Reading a minibinder interface against a Bacteroidota endonuclease

The target is an endonuclease from Bacteroidota, possibly a single domain of it. Its site spans strands, neighboring loops and a helical stretch.

Target sequence: MDIFVYILFSIKDDDRFEFGFASDLETRIKAHNQGLSPLTKNFRPWKLFATKKVETRSQAAIMVKDLRRMKSKDGMVIYMLQNDFVVSKE

The starting binder, a 69-residue minibinder: MSEEERQEIEVQLHEYKLMYRLLKGAIAKQKKKLKKNPGNAEKIREILEILEKAKKKQAEMIKEYEKKL

Here is the predicted structure of the unmutated complex.
Amino acid sequence: MDIFVYILFSIKDDDRFEFGFASDLETRIKAHNQGLSPLTKNFRPWKLFATKKVETRSQAAIMVKDLRRMKSKDGMVIYMLQNDFVVSKE
Amino acid sequence: MSEEERQEIEVQLHEYKLMYRLLKGAIAKQKKKLKKNPGNAEKIREILEILEKAKKKQAEMIKEYEKKL
Repeated sequence: MDIFVYILFSIKDDDRFEFGFASDLETRIKAHNQGLSPLTKNFRPWKLFATKKVETRSQAAIMVKDLRRMKSKDGMVIYMLQNDFVVSKE
Repeated sequence: MSEEERQEIEVQLHEYKLMYRLLKGAIAKQKKKLKKNPGNAEKIREILEILEKAKKKQAEMIKEYEKKL
């Protein structure tokens, strides 16, 4: 089963990023854009910024925790590049 | 070109410009760290190489997508 760590950005406010993981990335992004999460509904629409395929939910949870602890956007960018995140969809 | 097609290109262009801006900020911060932390220079230069390569790719994508408009 494939598990994806994702980074979303808000098209409305592009300094705003959302981190999470899911086995079905497309469905999770659609749920955010349908307003099903109170934390994200006010900054819709959201777009995939980067993703990383991992093997376990534990690995995914650790990466999401690491991303959420970043104090700055430059730390986020360095982290995603060092961990081979795929930037944008191909 | 339809309005829908134009909006899709503009959204993608927005993403490339955002990534480019973030890479510029990250590069500037790493160069500042290099000046302050010469003992870690090799690791910092490795990070800078990765960032500069990514920034160059984003600049190419920006140029490509601007031509579509």

The binder's first helix lies across target strand residues F9, F17, K47 and F49 and loop residues I11 and D14, continuing to D74 and V77. Its second helix meets target I78 and L81. All structures and binding effects here are computed and would need testing by experiment.

Each variant is compared with the reference, the best design so far. Replacements are always in the binder.

Binder K29, on the first helix, packs against target D74 and forms a salt bridge with it. Will the target be bound less tightly after K29R?

Prediction: No, more tightly, and this variant becomes the reference. R29 keeps both interactions, perhaps pairing better with the carboxylate through its broad guanidinium group. Binder M19 also gains target L81, while contacts with target I11 and I78 thin out.

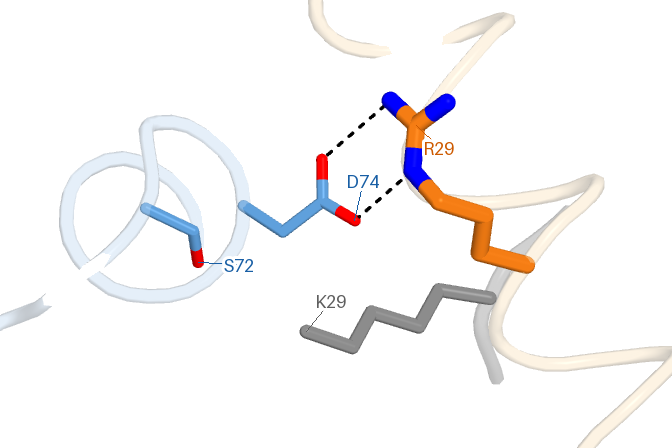
K29R beside target S72 and D74, with the old side chain gray, the new one orange and target residues blue. In every panel, a dashed line is a polar contact in that particular model; only those that persist from model to model count as bonds in the text.

On the second helix, binder L51 rests on target I78, and Q58 only grazes target V87. Would ordering L51M with Q58L give you a better binder?

Prediction: No, a much worse one. M51 shifts to target L81, and L58 finds no lasting partner. Despite new contacts at target V87 and K89, binder E15 loses its hold on target K47, F49 and S88, suggesting that the binder sits differently.

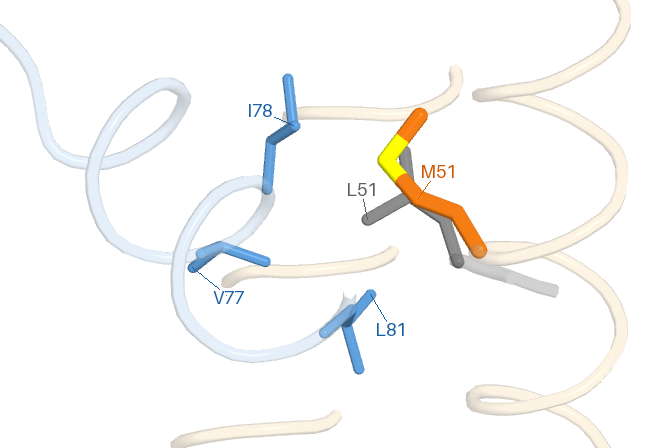
L51M with target V77, I78 and L81.

Binder L18 nestles among target F9, D14, F17 and F49, while I50 lies against target L81. Is binding up, down or flat after L18I and I50K?

Prediction: Sharply down. I18 no longer reaches target F17, and K50 only brushes L81 and Q82. Isoleucine's earlier branch and lysine's charge may each spoil hydrophobic packing, though their shares cannot be separated.

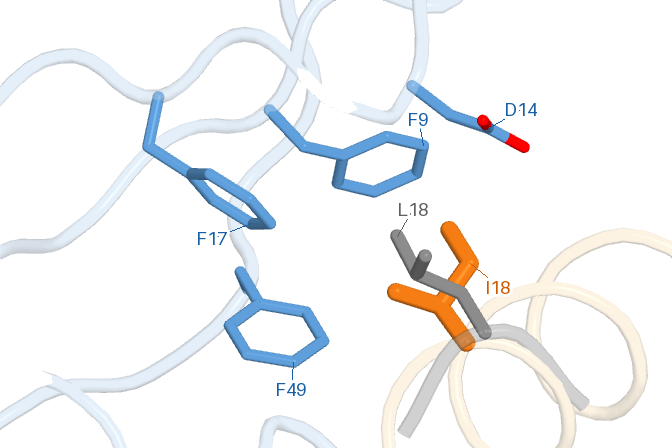
L18I with target F9, D14, F17 and F49.

Binder R29 pairs with target D74, and L51 touches target I78. After R29F and L51F, does the binder hold the target more or less avidly?

Prediction: Far less avidly, it seems. The model cannot place this variant reliably, so its contacts are unknown. Phenylalanine cannot form the salt bridge, and a ring at 51 may be too bulky.

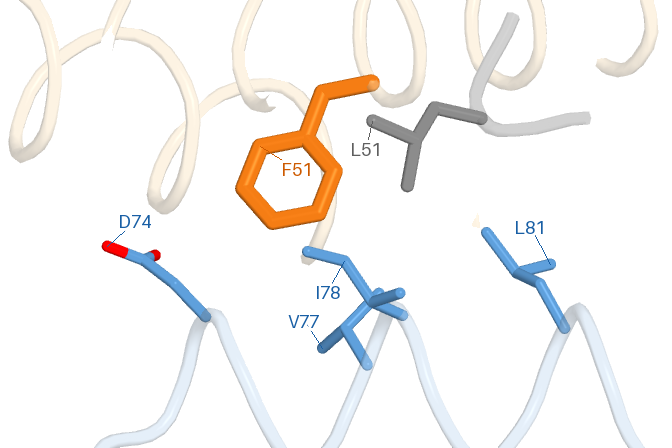
L51F with target D74, V77, I78 and L81.

Binder L22 packs against target F49, K73 and V77, and Y65 hydrogen-bonds to target E90. Will the target be bound less tightly after L22W and Y65N?

Prediction: Yes, much less tightly, and no dependable pose emerges. Tryptophan's double ring may not fit, or the short asparagine may lose something that tyrosine supplied.

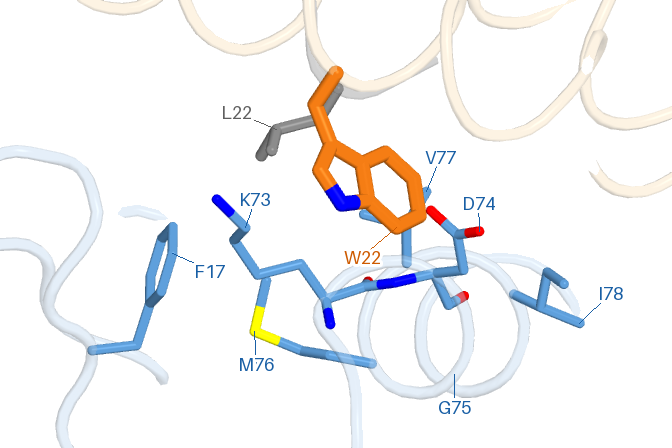
L22W, overlaid on the reference pose, with target F17, K73, D74, G75, M76, V77 and I78.

Binder M19 touches target F49, M80 and L81, while Q58 skims target V87. Would M19F with Q58M be a better binder to order?

Prediction: Yes, a better binder, and the new reference. F19 keeps methionine's partners and adds target V77 and V87, whereas M58 has no steady contact. A ring filling this hydrophobic patch is the likely explanation, although neither replacement is tried alone.

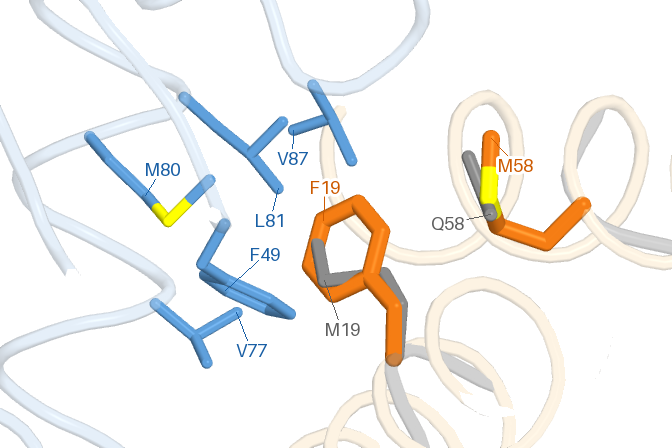
M19F and Q58M with target F49, V77, M80, L81 and V87.

Binder Q30 hardly reaches target I78, and A54 sits against target L81. Up, down or flat: where does binding go after Q30N and A54S?

Prediction: Down. Both new residues keep the same neighbors, but binder E15 loses its salt bridge to target K47. Serine's hydroxyl may suit a leucine surface poorly, and both replacements are weaker helix formers.

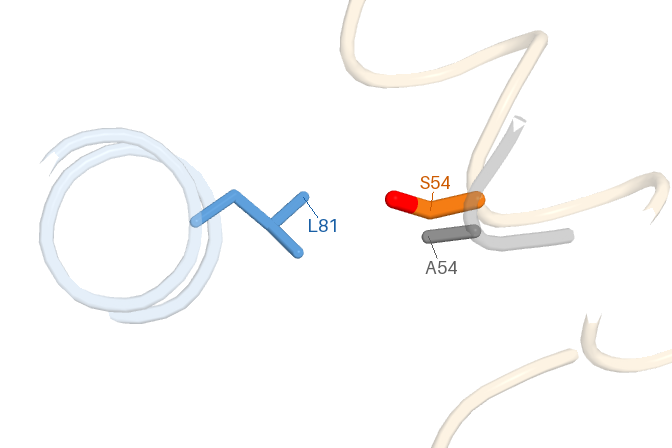
A54S beside target L81.

Binder F19 covers target F49, V77, M80, L81 and V87, and A54 also meets L81. Is the target held more or less avidly after F19I and A54M?

Prediction: Much less avidly, apparently, with no trustworthy pose to inspect. Isoleucine may underfill the ring's space, while methionine may crowd a spot where alanine fits.

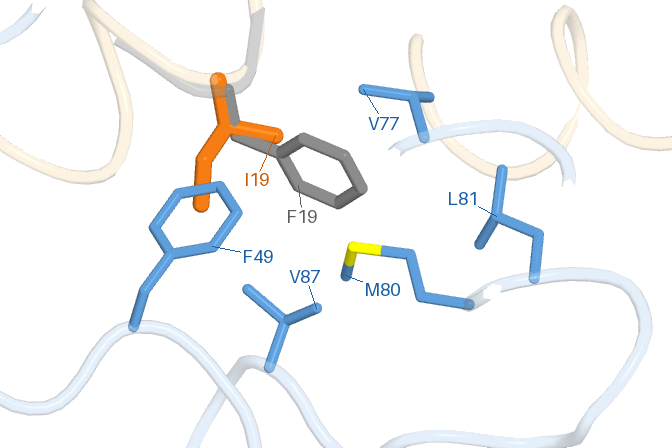
F19I, overlaid on the reference pose, with target F49, V77, M80, L81 and V87.

Binder R29 forms its salt bridge with target D74, and I47 packs on target I78. Will binding be less tight after R29Q and I47L?

Prediction: Yes, far less tight. L47 still meets I78, and Q29 still touches D74, but without the charge pairing. That loss is a plausible cause, though the E15 bridge to target K47 and F19's contact with target L81 vanish too.

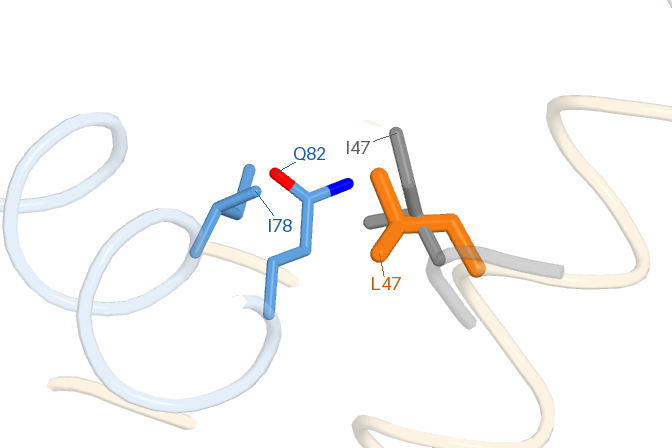
I47L with target I78 and Q82.

Binder F19 spans the hydrophobic patch from target F49 to V87, while M61 scarcely touches target E90. Would ordering F19V with M61E get you a better binder?

Prediction: No, a worse one. V19 retains only target F49, and E61 just grazes K89. Binder Q12 gains hydrogen bonds to target K47, S88 and E90, but these apparently cannot make up for the uncovered patch.

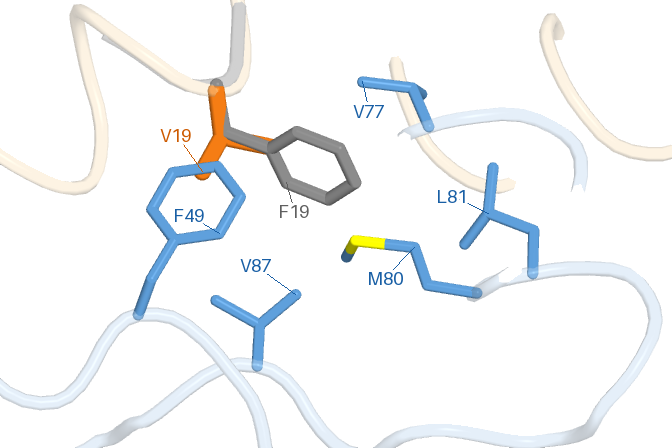
F19V with target F49, V77, M80, L81 and V87.

Binder A26 lies against target D74, and L51 against target I78. Does binding go up, go down or stay flat with A26S and L51M?

Prediction: Steeply down. S26 hydrogen-bonds to D74 and M51 keeps I78, so the local contacts do not explain the drop. Binder E15 again loses target F49 and its K47 bridge, as in the earlier L51M variant, casting suspicion on methionine without isolating it.

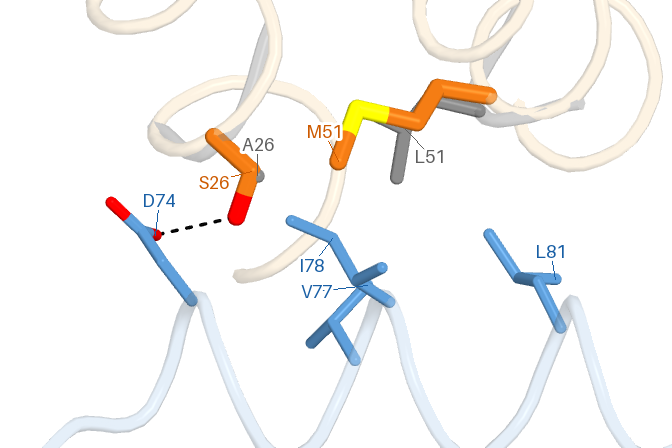
L51M and A26S with target D74, V77, I78 and L81.

Binder L23 lightly brushes target V77 and L81, and A54 packs on L81. After L23E and A54E, is binding more or less avid?

Prediction: Far less avid, it appears. The glutamates keep the same neighbors, and binder R21 even gains a salt bridge to target D15. The probable cost is placing charges beside hydrophobic side chains that cannot replace their surrounding water.

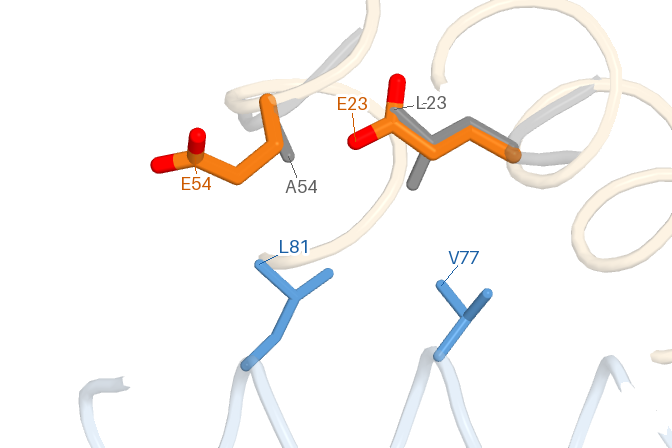
L23E and A54E with target V77 and L81.

Binder V11 touches target K47, and L22 now rests on target K73 and V77. Will the target be bound less tightly after V11W and L22I?

Prediction: No, about as tightly, and the reference stays. Both new residues keep those partners, so tryptophan's extra bulk reaches nothing new. Small gains at target F9 and S88 may balance the loss of binder E15's salt bridge.

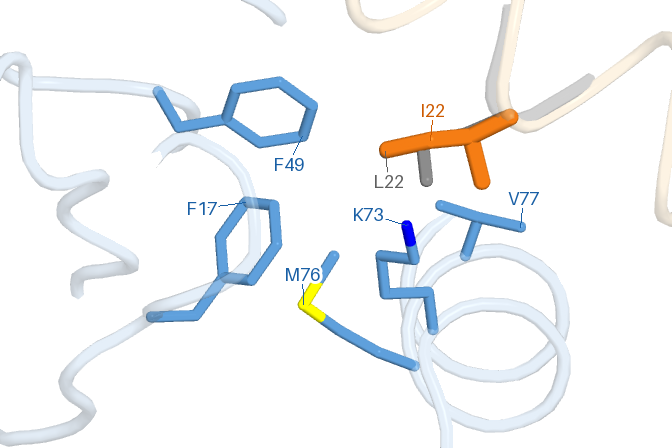
L22I with target F17, F49, K73, M76 and V77.

Binder E8 has no persistent contact with the target, while V11 packs on target K47. Would an order for E8K with V11L bring a better binder?

Prediction: Yes, a better binder, which takes over as the reference. L11 reaches target I11 as well as K47, and binder Q12 now hydrogen-bonds to the backbone of target S88 and E90. K8 only skims E90, but exchanging a negative charge for a positive one there may help alongside the added packing.

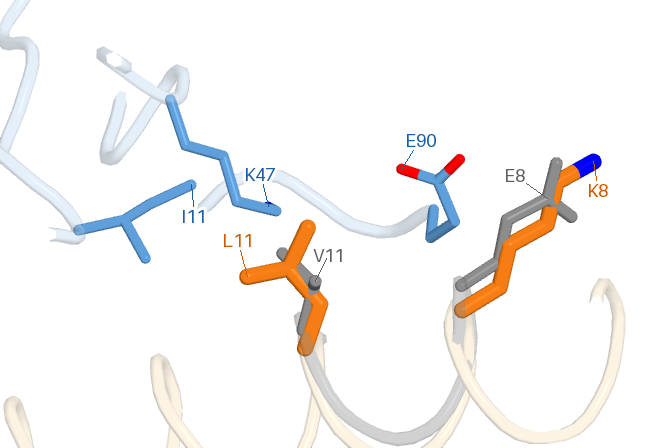
V11L and E8K with target I11, K47 and E90.

Binder E15 packs on target F9 and F49, bridges to K47 and hydrogen-bonds to S88. Binder L22 touches target F17, K73 and V77. Up, down or flat after E15Y and L22E?

Prediction: Down. Y15 trades the salt bridge for broader packing and backbone hydrogen bonds to target F49 and S88. E22 pairs with target K73 but gives up F17 and V77 and approaches the like-charged D15, which may outweigh those gains.

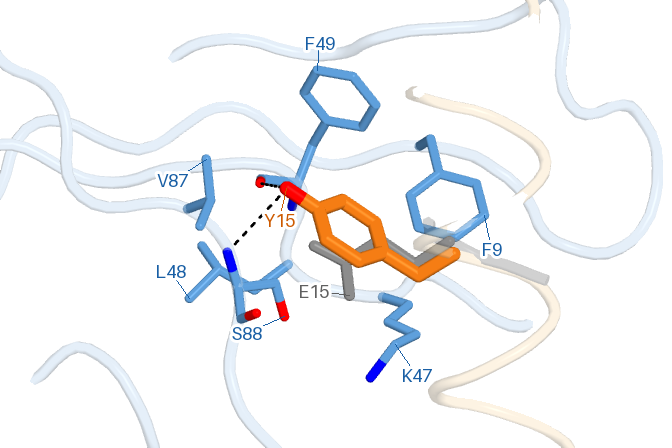
E15Y with target F9, K47, L48, F49, V87 and S88.

Binder H14 packs on target I11 and hydrogen-bonds to target D14, while A26 touches target D74. Do H14R and A26T make binding more or less avid?

Prediction: Apparently neither; binding looks unchanged. R14 still packs on I11 and moves its hydrogen bond to that residue's backbone. T26 hydrogen-bonds to D74 and reaches target I78, which binder L51 lets go. The exchanges seem to cancel, and the reference stands.

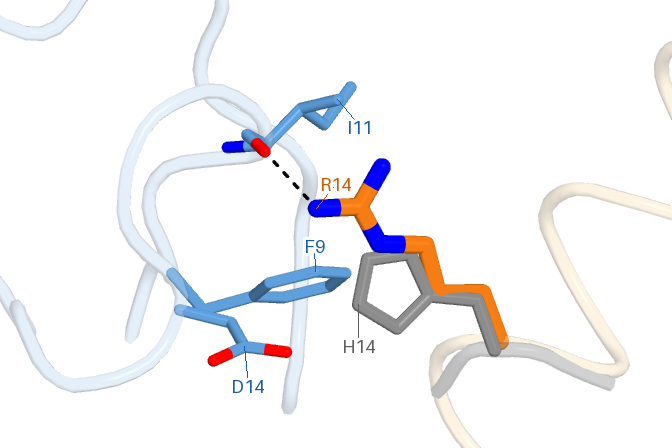
H14R with target F9, I11 and D14.

Binder L18 sits among target F9, D14, F17 and F49. Will the target be held less tightly after L18K alone?

Prediction: Yes, much less tightly. K18 gains a salt bridge with target D14 but abandons F17 and F49, and nearby contacts of binder L11, Q12 and H14 are lost. This single replacement shows that position 18 matters, most likely because the aromatic cluster needs a hydrophobic partner more than D14 needs a charge.

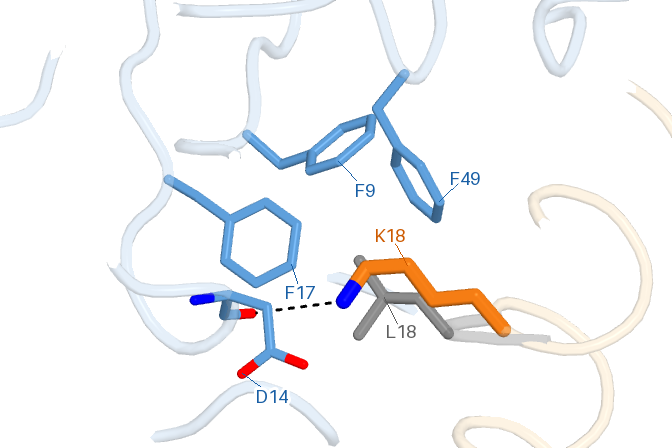
L18K with target F9, D14, F17 and F49.

Binder L11 touches target I11 and K47. Binder Q12 packs on target K89 and hydrogen-bonds to the S88 and E90 backbone. Would L11Y with Q12A be an order for a better binder?

Prediction: No, a worse binder. Y11 keeps only K47, and A12 loses steady contact altogether. Since tryptophan at 11 was tolerated in an earlier design, the missing glutamine hydrogen bonds are a likelier cause than ring size.

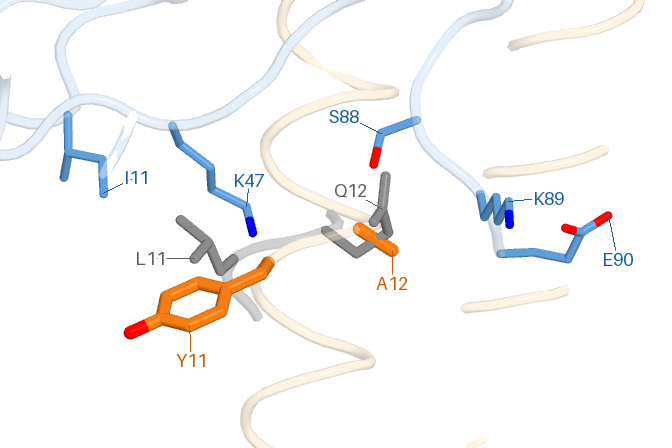
Q12A and L11Y with target I11, K47, S88, K89 and E90.

Binder E15 engages target F9, K47, F49 and S88, and L22 rests on target F17, K73 and V77. Is binding up, down or flat after E15F and L22Y?

Prediction: Flat. F15 forfeits the salt bridge but packs on target F9, F49, V87 and S88. Y22 keeps leucine's partners, adds F49, and hydrogen-bonds to target D15 and the D14 backbone. Meanwhile binder L18 loses target F17 and F19 loses target L81, so the rings may be redistributing the packing more than adding to it.

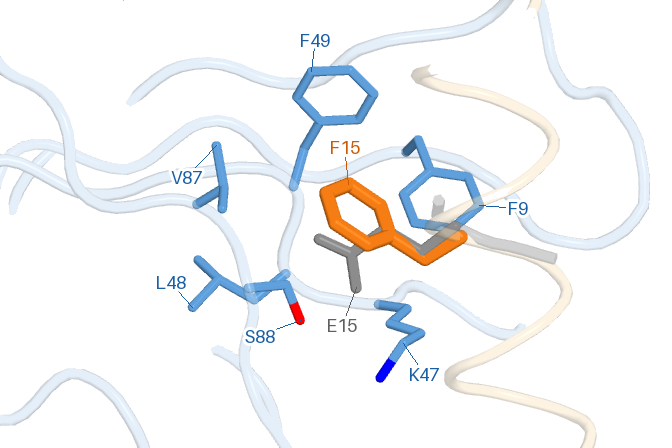
E15F with target F9, K47, L48, F49, V87 and S88.

The best design overall is the standing reference, carrying E8K, V11L, M19F, K29R and Q58M. It is predicted to bind far better than the start, with a confidently modelled interface.

Final sequence: MSEEERQKIELQLHEYKLFYRLLKGAIARQKKKLKKNPGNAEKIREILEILEKAKKKMAEMIKEYEKKL

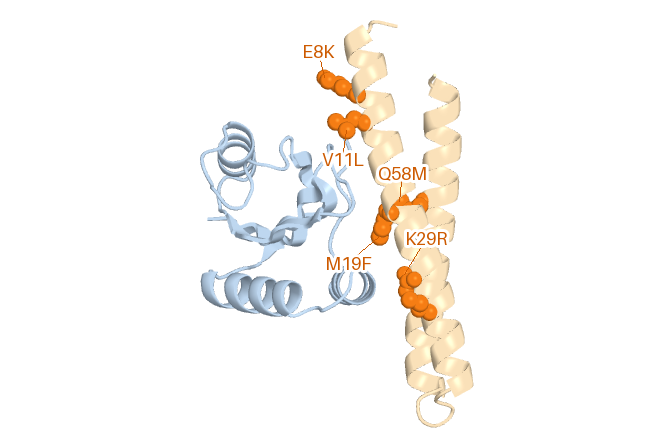
The final complex, with the target pale blue, the binder pale orange and side chains that differ from the start as orange spheres.

For this target, the predictions favor a hydrophobic center on the binder's first helix: leucine at 18 against target F9, F17 and F49, and phenylalanine at 19 across target F49, V77, M80, L81 and V87. Position 22 accepts leucine and, in paired replacements, isoleucine or tyrosine. On the second helix they favor keeping I47 and L51 against target I78, with I50 and a small A54 against target L81.

Around that center, they favor arginine at 29 for target D74, glutamine at 12 for the backbone of target S88 and E90, and leucine at 11 for target I11, accompanied by lysine at 8. Glutamate at 15 suits target K47, although its salt bridge is not indispensable. Positions 14 and 26 appear to allow some variation.

The predictions argue against charges at 18, 22, 23, 50 and 54, smaller branched residues at 19, neutral residues at 29, and methionine or phenylalanine at 51. Most of these warnings rest on paired replacements, so individual blame remains uncertain. Above all, they favor covering the target's hydrophobic surface over trading that coverage for a new polar bond.